# Editing a minibinder against Cas2

Our target is Cas2, a bacterial CRISPR-associated endoribonuclease. The site is a set of strands, rich in hydrophobic side chains, and the loops around them. Everything I say about structure and binding comes from computation rather than measurement.

The target: MKTKKSKNSIIICYDISNTKVRTKFSKFLEKYGVRLQMSVFELEHSTRLLNVIEEQIKQYFEPLFEDCDSIFIFYTNLNKAVRYGASKHLDNGLIFLDFTEGG

The starting binder, 72 residues long: EIVVDVGGHRFVYDAENGRESLREAFRRLAPVVNPAVSEILERLIEEAEDDEEQRNLFEFLVALFRILARQQ

This is the structural model for those sequences.
Amino acid sequence: MKTKKSKNSIIICYDISNTKVRTKFSKFLEKYGVRLQMSVFELEHSTRLLNVIEEQIKQYFEPLFEDCDSIFIFYTNLNKAVRYGASKHLDNGLIFLDFTEGG
Amino acid sequence: EIVVDVGGHRFVYDAENGRESLREAFRRLAPVVNPAVSEILERLIEEAEDDEEQRNLFEFLVALFRILARQQ
Repeated sequence: MKTKKSKNSIIICYDISNTKVRTKFSKFLEKYGVRLQMSVFELEHSTRLLNVIEEQIKQYFEPLFEDCDSIFIFYTNLNKAVRYGASKHLDNGLIFLDFTEGG
Repeated sequence: EIVVDVGGHRFVYDAENGRESLREAFRRLAPVVNPAVSEILERLIEEAEDDEEQRNLFEFLVALFRILARQQ
């Protein structure tokens, strides 16, 4: 057994432009976890908490996003990442200059 | 191989050298993360064992850098 995996936690980071929306999101996260630094939280993963967080993001926060706003969640026990954001437009402005697949 | 450019910083994931790819990405992050975040990321890099886990973590590291670098 190599090493203990991270303790069923999720890491949330975000970039939310509107200060009122950003403050509401951070206060929401403070109910369930700890701030590691600006815009980065660690929460304990539970199925119930996951559902609450994702529902709140979809129903309340995502409709309030500005164009470059985003929330990124990493599920450490699943090694999976989930992105929420209004920047799905085709402007290719997020990150990609060159995509080379492993084939 | 996955190549992503974020704010003039190039991130490369090479499946044959996945853990080293993660370490390079982490070096880009080190200036913008505090010690608590650094410690978590180092553990995640060591815990990621197969290509899928390492690739998913790579995507997270890139996204994290994008978010934190914009706040600089």

Each mutant is built on and compared with the best design so far, the template. Edits are always to the binder.

## A48R and L68Y

Loop residue A48 has no steady contact, while L68, in helix 3, grazes the target's Q37, M38 and V40. The prediction is a large regression from the template. No reliable binding pose emerges. Tyrosine may be too bulky here, though the arginine could also be responsible.

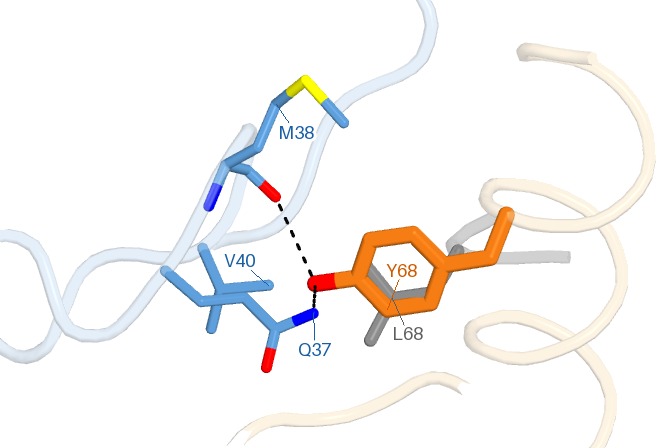
L68Y beside target Q37, M38 and V40, with the old side chain gray, the new one orange and target residues blue. These views use one predicted model apiece and draw its polar contacts as dashes; the discussion ignores those that don't recur across predictions.

## V4I and F60L

V4, in strand 1, brushes target I95; F60, in helix 3, rests on target I11, F72 and F74. This form is predicted to perform worse than the template. L60 loses I11, and binder L44 and L57 lose F74. Leucine probably fills this hydrophobic patch less well.

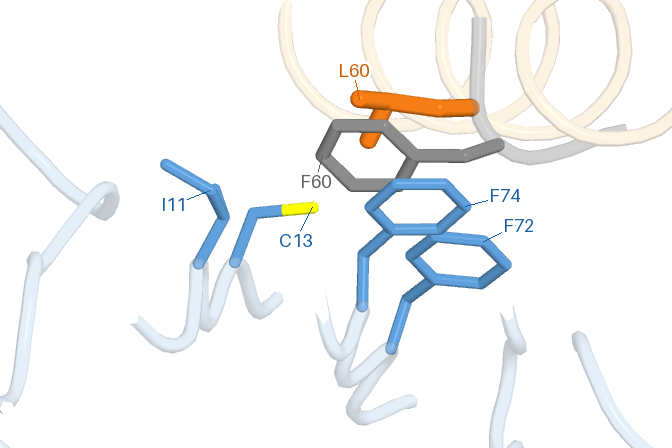
F60L with target I11, C13, F72 and F74.

## I2V and I67F

I2, in strand 1, has no regular partner; I67, in helix 3, lies against target C13, Y14 and D15. Carrying these edits, the binder is predicted to be far weaker. V2 reaches target L97 and F67 adds F72, but the pose moves, perhaps to accommodate the ring.

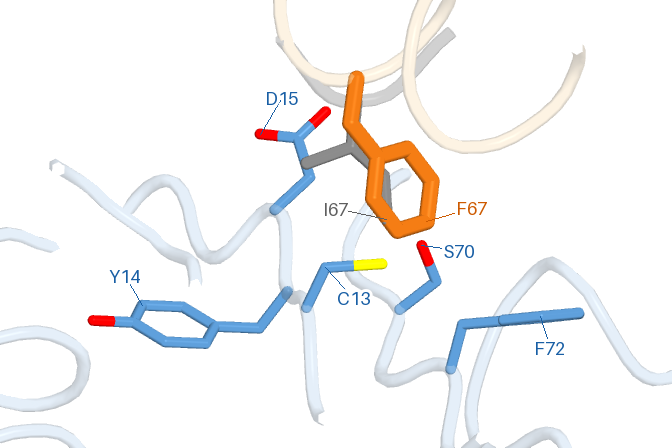
I67F with target C13, Y14, D15 and F72.

## E1P and V37I

E1 makes no lasting contact, and V37, in helix 2, sits against target L36 and Q37. My read of the prediction: probably no real difference in affinity. I37 adds target V40, while binder E53 loses its salt bridge to target K5. Small gains and losses may cancel. The template stays.

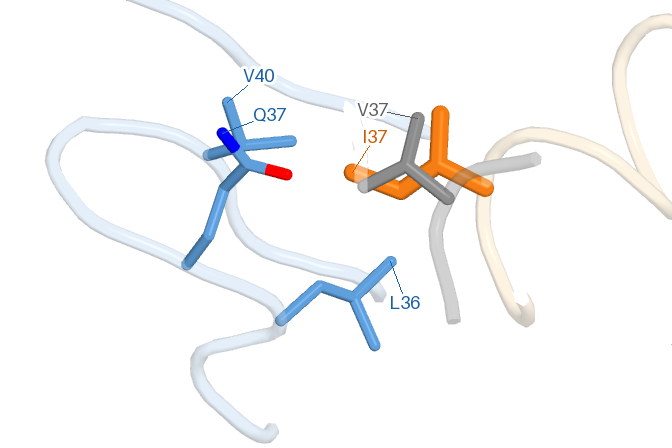
V37I with target L36, Q37 and V40.

## V4I, D5V, I40Y and L57V

V4 and D5 skim target I95. I40, in helix 2, meets target I11 and L36, and L57, in helix 3, meets F74. Under these edits, predicted affinity falls sharply. Y40 trades L36 for the charged E42, and V57 no longer reaches F74. Either could weaken the hydrophobic center.

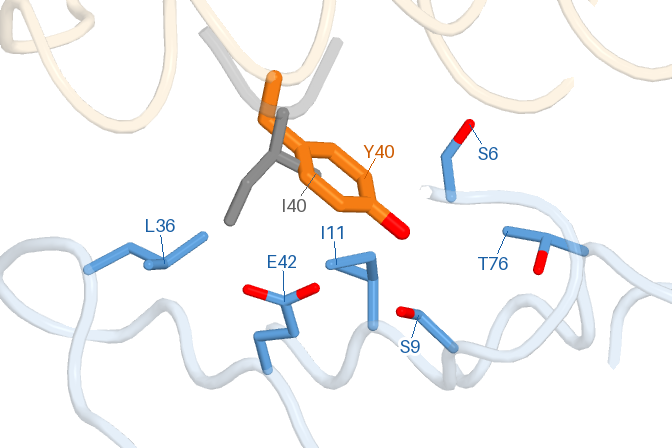
I40Y with target I11, L36 and E42.

## N34I and L68A

Loop residue N34 hydrogen-bonds to the target's L36 backbone and, through its own backbone, to Q37. L68 lightly touches target Q37, M38 and V40. The prediction is an improvement, and this becomes the template.

I34 keeps only the bond to Q37, and A68 just grazes that residue. The pose shifts, bringing F60 onto target C13 and I73. Less bulk at 68 may let helix 3 settle, but I can't separate the two edits.

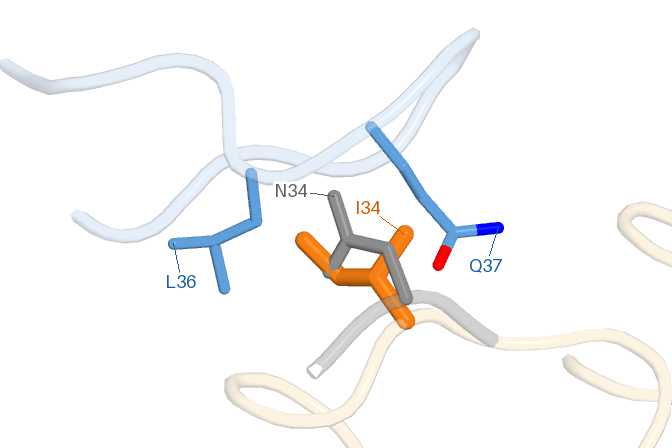
N34I with target L36 and Q37.

## V4M, V32R, A63V and I67L

V4 now contacts target L94, and the backbone of V32, in helix 1, bonds to Q37. In helix 3, A63 and I67 share target F72. This form is predicted to perform far worse. The binder shifts, R32 loses the hydrogen bond and L67 loses F72. Both anchors may matter.

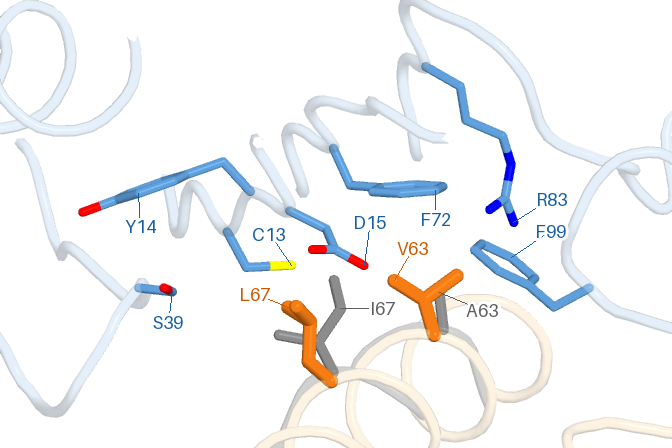
I67L and A63V with target C13, Y14, D15 and F72.

## F60W and A63M

F60 now spans target I11, C13, F72, I73 and F74, with A63 alongside on F72. With these edits, the binder is expected to be much weaker. It finds no dependable pose. Enlarging side chains on the same helical face probably overfills the space.

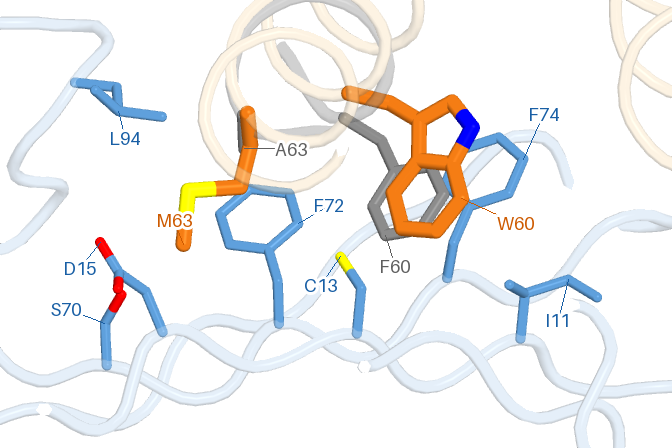
F60W and A63M with target I11, C13, F72 and F74.

## V32W, E53K, L64I and Q71M

V32 bonds to target Q37. Along helix 3, E53 touches target N79, L64 touches C13, and Q71 touches M38 and hydrogen-bonds to S39. My read: probably a large loss in predicted affinity. With such scattered edits and no trustworthy pose, the cause stays open.

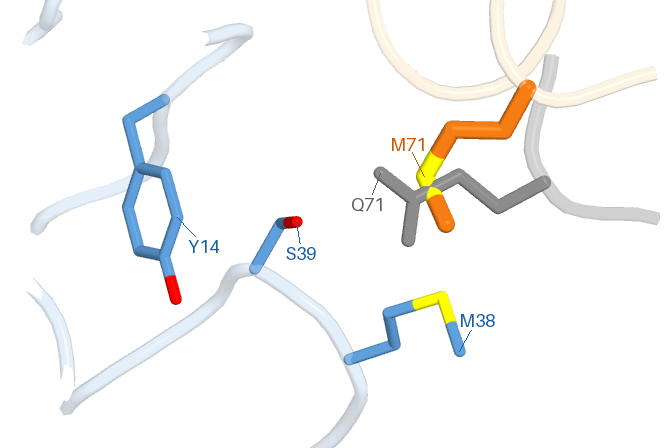
Q71M, laid onto the template's pose, with target Y14, M38 and S39.

## F60L and R66Y

F60 covers the hydrophobic strands, and R66, also in helix 3, leans on target L90. Under this pair, computed affinity drops steeply. No convincing pose forms. Leucine at 60 has now fared badly with different companions, suggesting that the ring matters.

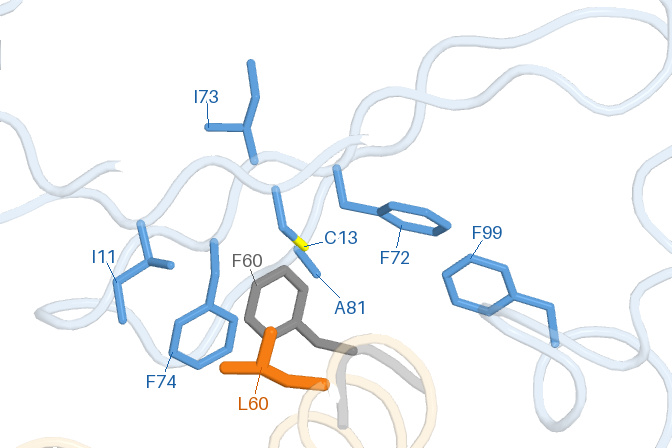
F60L with target I11, C13, F72, I73 and F74.

## R66A and I67W

R66 contacts target L90, while I67 fits against C13, Y14, D15 and F72. The prediction is a major regression, with no reliable pose. Tryptophan may crowd the site, but leucine also accompanied a loss, so isoleucine's branched shape may count as well as its size.

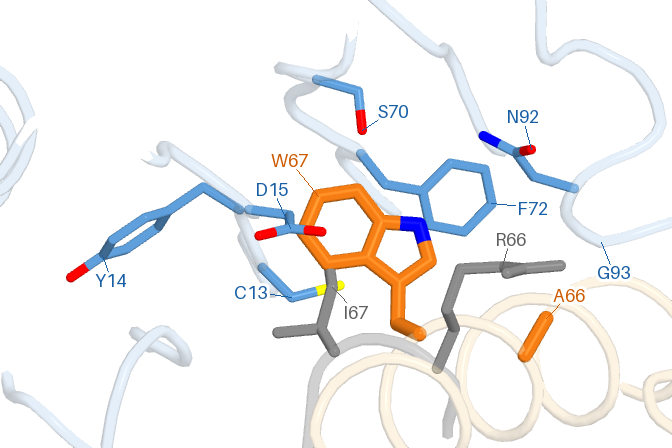
I67W and R66A with target C13, Y14, D15 and F72.

## V33A and E59A

Loop residue V33 rests on target Q37, and E59, in helix 3, on L97 and F99. This form is predicted to perform better, and becomes the template.

A33 only brushes Q37. A59 keeps both partners, while binder V4 gains target G93 and L97, and binder R55 gains D98. Removing a negative charge from hydrophobic surroundings near D98 plausibly helps, though V33A may contribute.

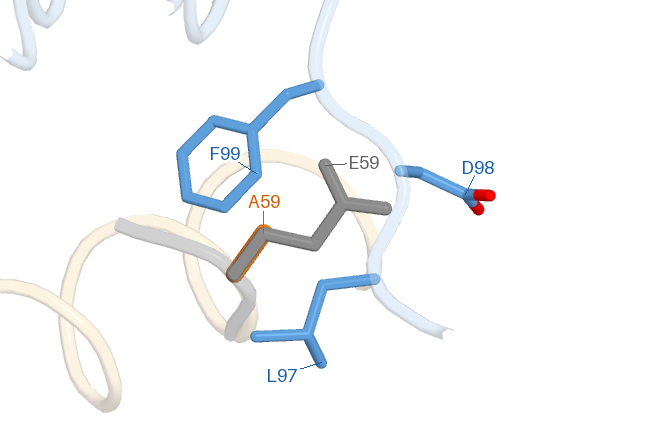
E59A with target L97, D98 and F99.

## V4L, I34Q, E53T and L57Y

V4 touches target G93 and L97, I34 holds Q37, E53 meets N79, and L57 meets F74. So edited, the binder is predicted to be weaker. L4 trades G93 for F96, and the others keep their partners. Binder R55 loses target D98 and A63 loses F99, hinting at a looser grip on that loop.

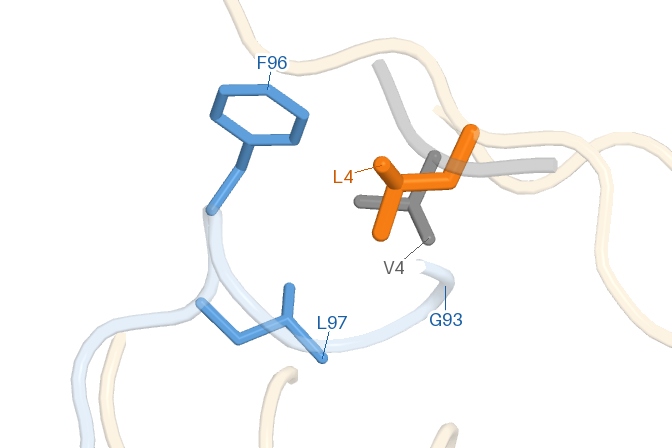
V4L with target G93, F96 and L97.

## D5A and Q71M

D5 grazes target G93; Q71 lies against M38 and hydrogen-bonds to S39. My read of the prediction: probably a loss in affinity. A5 still grazes G93, and M71 keeps M38 but loses the bond. Methionine lacks glutamine's amide, which is the likelier explanation.

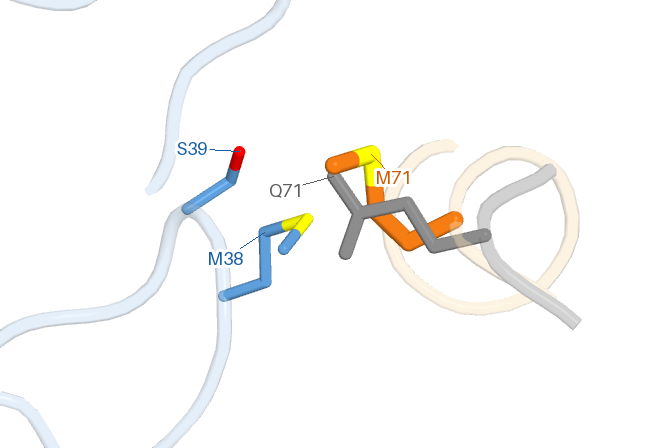
Q71M with target M38 and S39.

## E53I and F60W

E53 touches target N79, and F60 sits on the central strands. Under these edits, predicted affinity goes far down. No credible pose appears. Tryptophan again accompanies a large loss, this time with A63 intact, so it may be too big by itself.

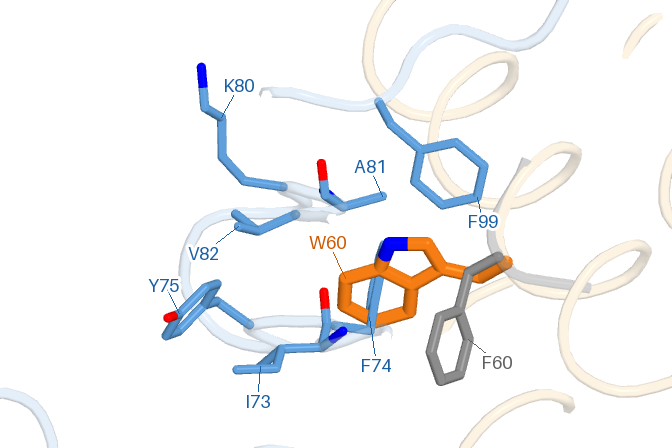
F60W, laid onto the template's pose, with target I73, F74, A81 and F99.

## D5E, E39A, E53Q and N56S

D5 skims target G93, and E39, in helix 2, has no steady partner. In helix 3, E53 touches target N79 and N56 bonds to its backbone. The prediction is an improvement, giving us a new template.

E5 and A39 make no lasting contact, Q53 stays on N79, and S56 bonds to the target's A81 backbone instead. The shorter serine may suit that strand, but no edit is isolated.

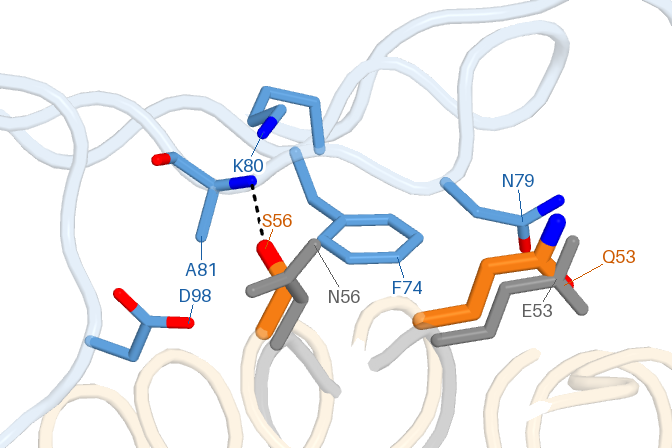
N56S and E53Q with target N79, K80 and A81.

## E47D and Q53E

E47, in helix 2, hydrogen-bonds to target S6, and Q53 touches N79. This form is predicted to perform on a par with the template, which stays. The shorter D47 loses S6, and E53 keeps N79. Unless the effects cancel, neither that bond nor the charge at 53 seems decisive.

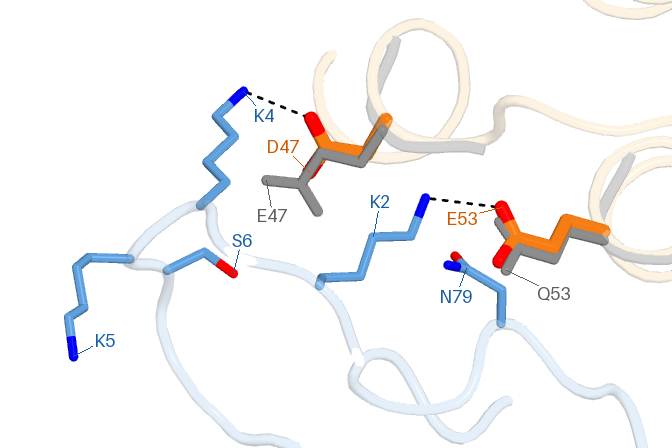
E47D and Q53E with target K5, S6 and N79.

## L64K and A68V

L64 nestles against target C13 and V40, while A68 brushes Q37. Carrying these edits, the binder is predicted to be far weaker, with no dependable pose. Lysine would put a charge on a hydrophobic surface, and valine restores bulk at 68; either could be costly.

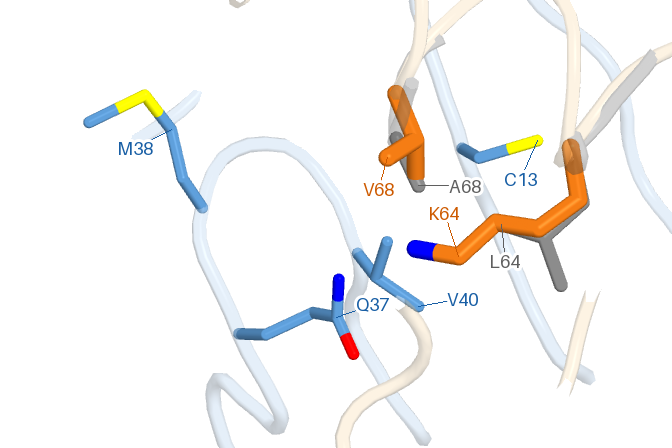
L64K and A68V, laid onto the template's pose, with target C13, Q37, M38 and V40.

## What this target wants

The best design carries D5E, V33A, N34I, E39A, E53Q, N56S, E59A and L68A. It is predicted to bind far better than the start, and its interface is modelled with confidence.

Its sequence: EIVVEVGGHRFVYDAENGRESLREAFRRLAPVAIPAVSAILERLIEEAEDDEQQRSLFAFLVALFRIAARQQ

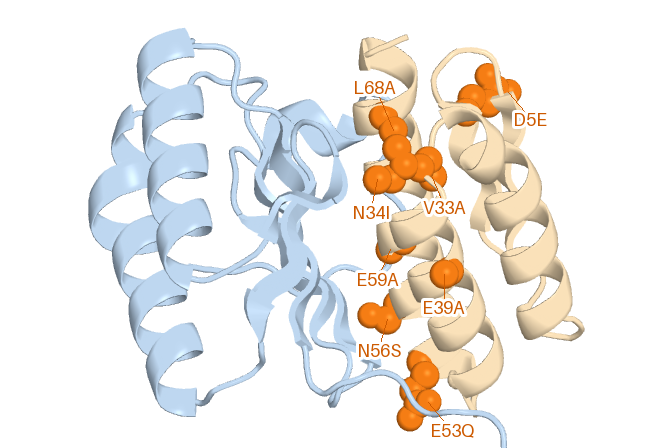
The final complex, target pale blue and binder pale orange, with side chains that differ from the start as orange spheres.

The predictions favor a closely fitted hydrophobic face on helix 3: phenylalanine at 60 over target I11, C13 and F72 to F74, isoleucine at 67, and leucines at 57 and 64. Binder V37, I40 and L44 extend that face from helix 2. Alanine is favored at 59, against the target's L97 to F99, and at 63 and 68.

Around this center, the favored design keeps polar links: backbone bonds from 32 and 34 to target Q37, serine at 56 to the A81 backbone, glutamine at 71 to S39, and salt bridges from R55 and R70 to target D98 and D15.

Since the edits came in groups, the warnings are inferences. The predictions argue against resizing F60, replacing I67, adding bulk at 63 or 68, placing a charge at 64, and giving up the amide at 71.